Target, a cupin domain-containing protein from the FCB group: MLVKEARDVRPQPVHDEGAANVRMAVLIGPDEGAPNFVMRRIELDAQGHTPYHSHPWEHVVFVLEGLGVLRGEKGDLPLSPGDSAFVPPGEVHQFVAAEESPLTFLCTIPKR

Starting nanobody, numbered sequentially along the chain: EVQLVESGGGLVQAGGSLRLSCVASGITSPMEQTAWYRQPPGNERDWVATIHDDASIYADSVKGRFTVSRDNAKNTLYLQMNSLEPEDTATYYCWDHQFKIWGQGTLVTVSS

Every structure and binding outcome here is a computational prediction, and none comes from an experiment.

## Design 1: Q33H

Engineered into the starting nanobody, Q33H roughly preserves predicted binding. In CDR1, Gln33 hydrogen-bonds to the target's Ser80 and the backbone of Pro81. Histidine keeps the bond and close contact with Ser80 but drops the backbone bond, apparently at little cost. The starting sequence remains the running best.

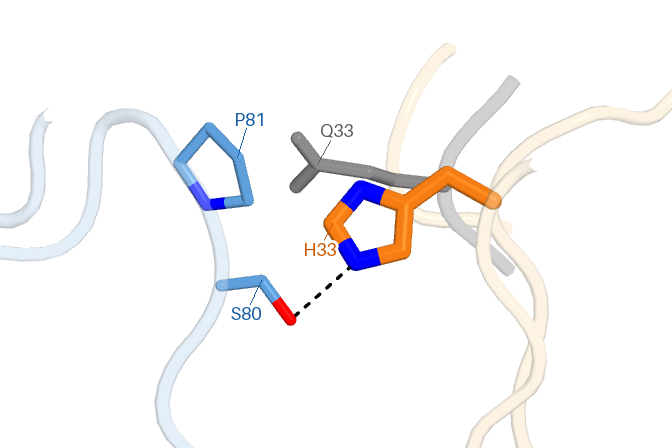
Q33H beside target Ser80 and Pro81, with the old side chain gray, the new one orange and target residues blue. Here and below, any dashes link polar atoms that lie close in one sampled model; the description keeps to bonds found in a majority of the models.

## Design 2: H97K

The binder bearing H97K is predicted to engage the target more tightly than the running best does. In CDR3, His97 hydrogen-bonds to the target's Asp83. Lysine makes a salt bridge there and adds hydrogen bonds to Ser80 and the backbone of Ser80 and Pro81. Its flexible chain and charged tip likely suit this cluster of oxygens. Binder Thr50 also comes to rest against target Leu67. H97K is carried forward.

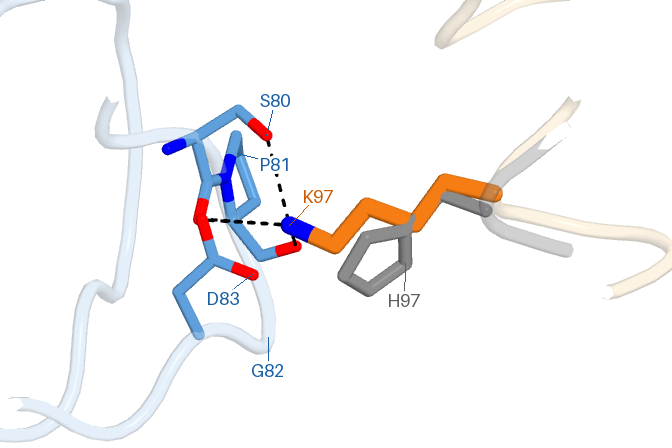
H97K with target Ser80, Pro81, Gly82 and Asp83.

## Design 3: T50D, D54Q

Carrying T50D and D54Q, the binder forms a modelled interaction weaker than that of the running best. In CDR2, Thr50 lies against target Leu67, whereas aspartate only grazes Leu67 and Pro78. Position 54 stays at the fringe of target Glu100. A charge beside nonpolar residues may be the problem, but the two changes are not separated. Neither is kept.

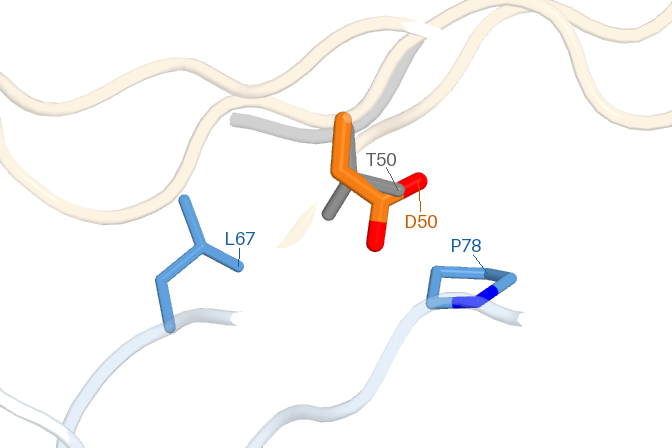
T50D beside target Leu67 and Pro78.

## Design 4: A55F, K97R

Carrying A55F and K97R, the binder is expected to bind far worse than the running best. Beforehand, CDR2's Ala55 skims target Leu67, Glu100 and Ser101, while Lys97 pairs with target Asp83. The variant cannot be placed reliably on the target, so contacts cannot show which larger side chain is responsible. Both changes are dropped.

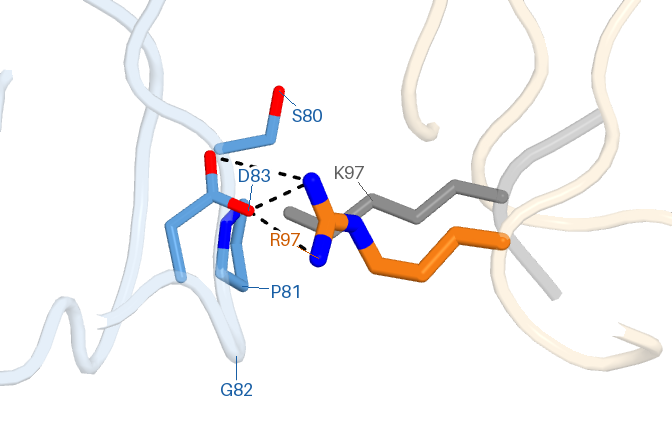
K97R with the target stretch from Ser80 to Asp83.

## Design 5: A55V

Introduced into the running best, A55V loosens predicted binding. Valine presses against target Leu67 and Glu100, which alanine only brushes. However, binder Thr50 loses target Leu67, and binder Ile57 loses target Val69. The branched side chain may gain its contacts by displacing its neighbours. Ala55 stays.

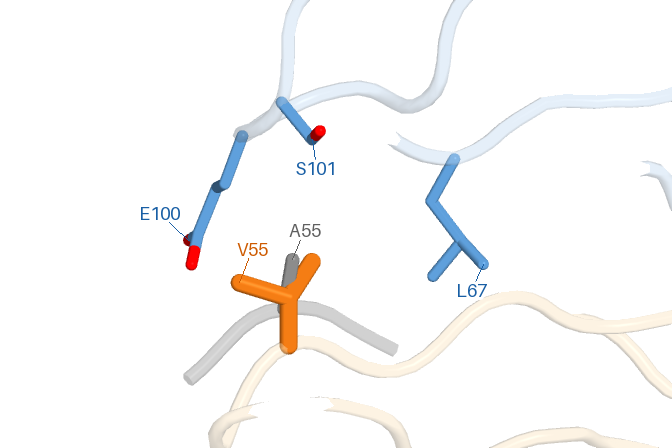
A55V near target Leu67, Glu100 and Ser101.

## Design 6: S56Q, K97S

The binder bearing S56Q and K97S is predicted to engage the target far less tightly than the running best does. CDR2 position 56 remains marginal to target Leu67 and Ala98. Serine at 97 has no lasting contact, giving up lysine's salt bridge and hydrogen bonds. That loss is the likelier cause, though it is not isolated here. Neither change is retained.

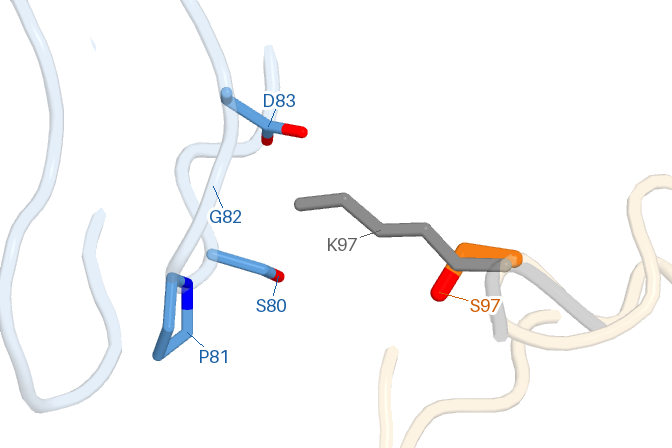
K97S with target residues Ser80 through Asp83.

## Design 7: K97G

Carrying K97G, the binder forms a computed interaction weaker than that of the running best. Glycine has no side chain to reach target Ser80, Pro81 or Asp83. Binder Gln33 settles against target Ser80, apparently without making up for the missing bonds. Lys97 stays.

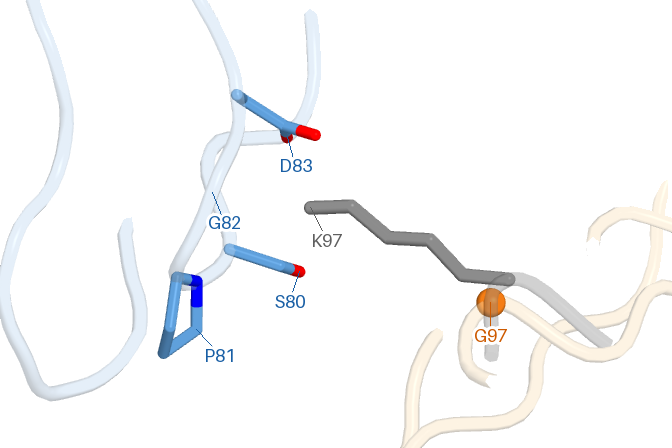
K97G alongside target Ser80, Pro81 and Asp83.

## Design 8: D54Y

Carrying D54Y, the binder is expected to bind far worse than the running best. Asp54 only just reaches target Glu100, and tyrosine finds no consistent partner. These contacts do not explain so large a loss. The change is discarded.

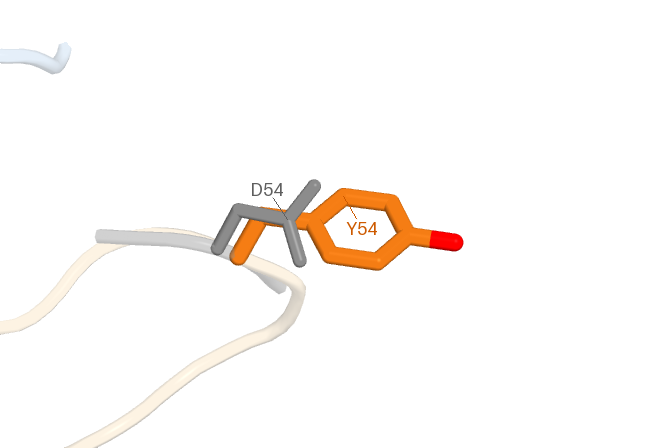
D54Y, with no target residue close enough to draw.

## Design 9: K97A

Engineered into the running best, K97A greatly loosens predicted binding. A methyl group cannot replace lysine's bonds to target Ser80, Pro81 and Asp83, although binder Gln33 again leans on Ser80. Together with the glycine result, this points to a need for lysine's reach and charge. The contacts leave open why alanine costs more than glycine. The running best is unchanged.

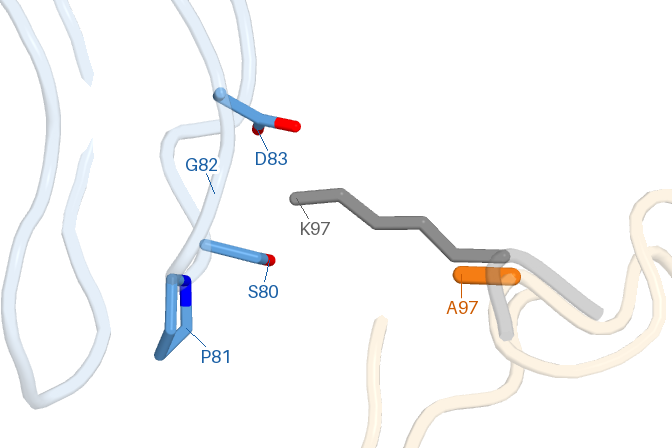
K97A with the target segment from Ser80 to Asp83.

## Design 10: H52Y, D53L

The binder bearing H52Y and D53L is predicted to engage the target more tightly than the running best does. In CDR2, His52 sits against target Leu67 and Pro81. Tyrosine keeps both, extends across Gly66 and Glu65, and hydrogen-bonds to Glu65. Position 53 makes no stable contact before or after. The larger ring and its hydroxyl plausibly explain the gain, though D53L may contribute. Both changes are carried forward.

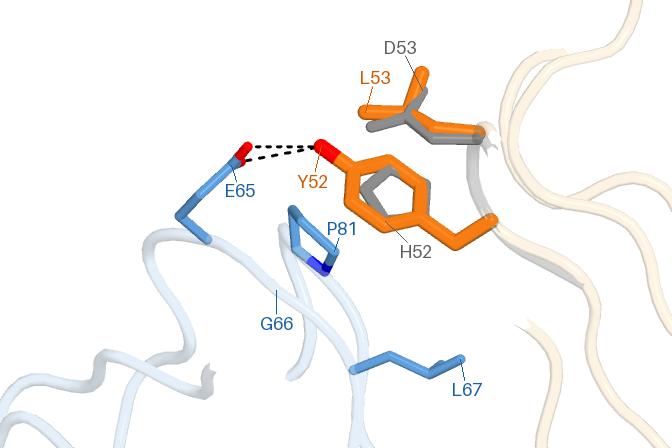
H52Y and D53L with target Glu65, Gly66, Leu67 and Pro81.

## Design 11: S56N, I57L

Carrying S56N and I57L, the binder forms a modelled interaction much weaker than that of the running best. Position 56 stays peripheral, and leucine at 57 covers the same target residues as isoleucine: Leu67, Gly68, Val69 and Ala98. Elsewhere, binder Thr50 loses target Leu67, and Tyr52 loses its bond and contact with target Glu65. Either change might shift CDR2, and both are dropped.

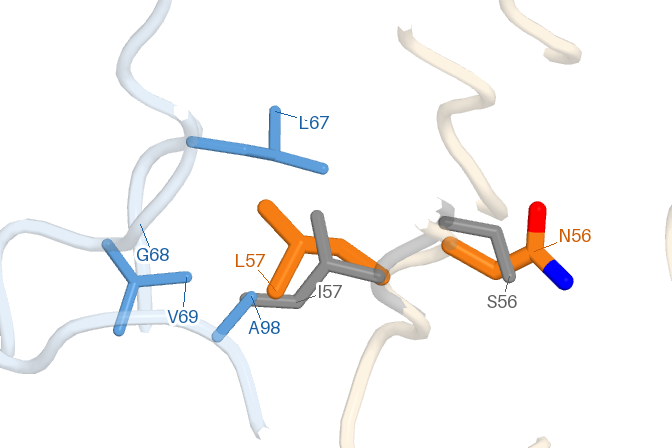
I57L and S56N with target Leu67, Gly68, Val69 and Ala98.

## Design 12: S56P, K97R

Carrying S56P and K97R, the binder is expected to bind far worse than the running best. No dependable complex emerges to compare with Ser56's light contacts or Lys97's polar network. Both arginine designs end this way, suggesting that its broad tip fits poorly. However, K97R is not tested alone, and proline could distort CDR2. Neither change is kept.

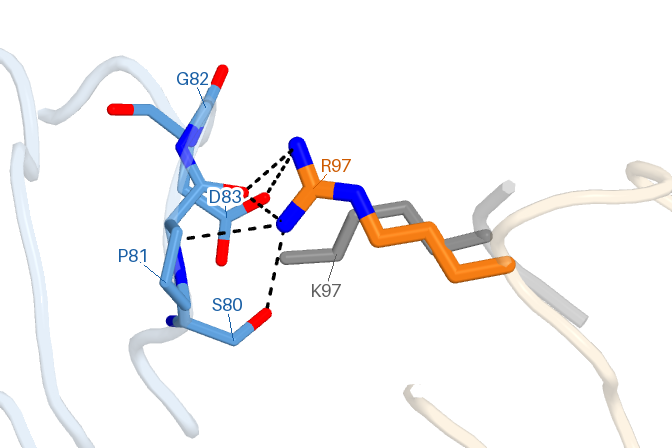
K97R beside target Ser80, Pro81, Gly82 and Asp83.

## Design 13: S56T

Introduced into the running best, S56T leaves predicted binding about the same. Like serine, threonine only skirts target Leu67 and Ala98, so the added methyl seems to have little to do. Ser56 stays.

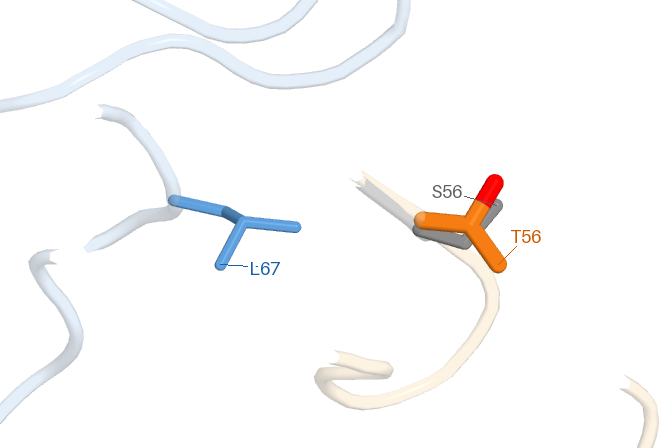
S56T near target Leu67.

## Design 14: Y52A

The binder bearing Y52A is predicted to engage the target far less tightly than the running best does. Tyrosine's hydrogen bond to target Glu65 and its coverage of Glu65, Gly66, Leu67 and Pro81 shrink to a faint touch on Leu67. Binder Gln33 also loses its bond to the target's Pro81 backbone. The ring appears to be a major support of the interface, and Tyr52 stays.

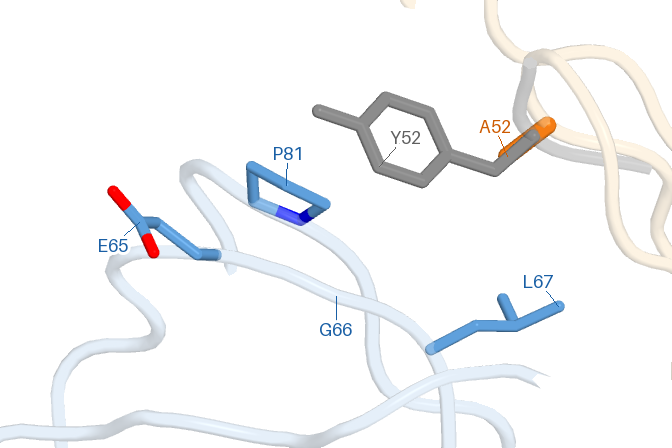
Y52A with target Glu65, Gly66, Leu67 and Pro81.

## Design 15: Q33D, K100R

Carrying Q33D and K100R, the binder forms a computed interaction stronger than that of the running best. Position 33 trades a hydrogen bond to the target's Pro81 backbone for one to Ser80, whose hydroxyl is a natural partner for a carboxylate. CDR3 position 100 has no persistent contact with either side chain, and binder Tyr52 no longer rests against target Glu65. The contacts do not settle which change helps. Both are carried forward.

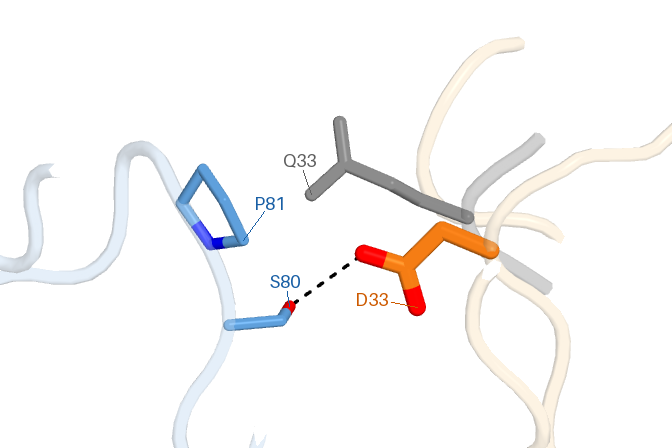
Q33D beside target Ser80 and Pro81.

## Design 16: D54H, I57S

Carrying D54H and I57S, the binder is expected to bind far worse than the running best, and its placement becomes uncertain. Serine removes the nonpolar bulk that Ile57 lays across target Leu67, Gly68, Val69 and Ala98. Yet D54Y shows that replacing the peripheral Asp54 can be costly too, so either change may be responsible. Both are discarded.

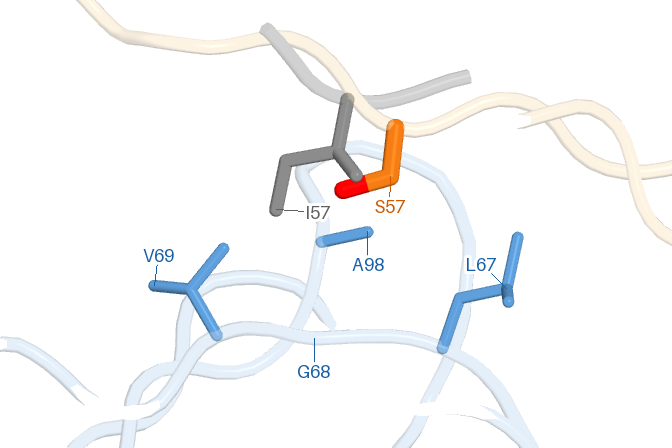
I57S with target Leu67, Gly68, Val69 and Ala98.

## Design 17: D33M

Engineered into the running best, D33M loosens predicted binding. Methionine lies against target Ser80 and Pro81, and binder Ile57 gains target Pro78, but the hydrogen bond to Ser80 disappears. Glutamine, histidine and aspartate all hydrogen-bond to this loop, suggesting that a polar partner matters more here than nonpolar contact. Asp33 stays.

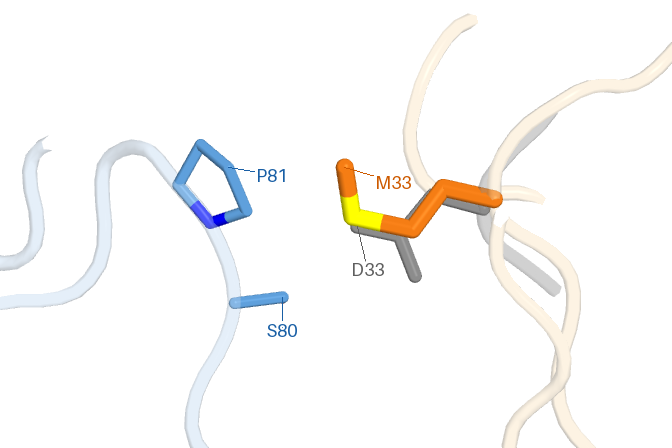
D33M near target Ser80 and Pro81.

## Design 18: T50V

The binder bearing T50V is predicted to engage the target more tightly than the running best does. Swapping threonine's hydroxyl for a methyl keeps target Leu67 and adds Pro78, probably a better match for this nonpolar patch. Binder Ile57 shifts from target Gly68 and Val69 to Pro78, and framework Trp47 gains a hydrogen bond to the target's Asp76 backbone. The gain comes despite binder Lys63 approaching the like-charged target Arg71. T50V is kept.

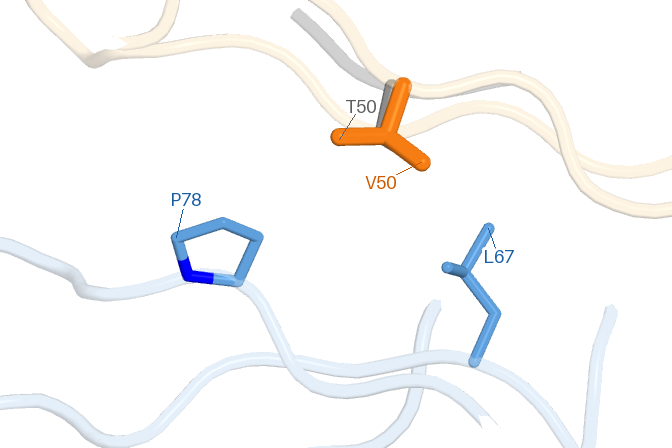
T50V beside target Leu67 and Pro78.

## Overall best

The best design combines Q33D, T50V, H52Y, D53L, H97K and K100R. Its interface is modelled with confidence, and it is predicted to bind far better than the starting nanobody.

Final sequence: EVQLVESGGGLVQAGGSLRLSCVASGITSPMEDTAWYRQPPGNERDWVAVIYLDASIYADSVKGRFTVSRDNAKNTLYLQMNSLEPEDTATYYCWDKQFRIWGQGTLVTVSS

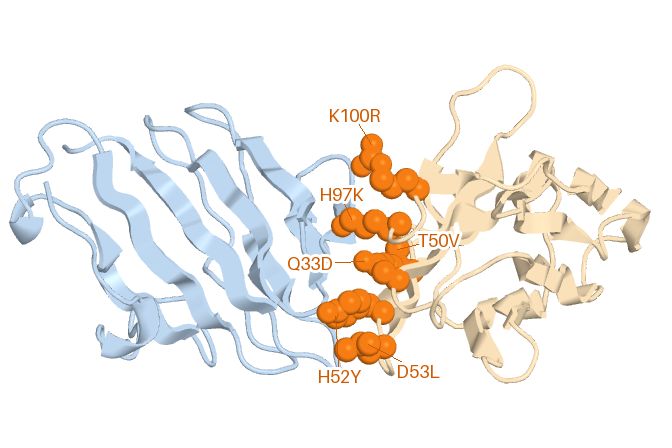
The final complex, with the target pale blue, the binder pale orange and side chains that differ from the start as orange spheres.

## What this target wants

At the target's Ser80 to Asp83 stretch, the predictions favor polar partners: lysine at binder position 97 for the salt bridge and hydrogen bonds, and a hydrogen-bonding residue such as aspartate at 33.

Around target Leu67, Pro78 and Pro81, they favor closely fitted aromatic and nonpolar side chains: the binder's Tyr52, Val50 and Ile57. Binder Trp47, never varied, adjoins them, and alanine fares better than valine at 55. Leu53 and Arg100 make no lasting contact, and their individual value is unknown.

The predictions argue against shortening Lys97, removing the ring at 52, or placing methionine at 33 or tyrosine at 54. Arginine at 97, aspartate at 50 and replacements for Ile57 also look unfavorable, though that evidence comes only from paired changes.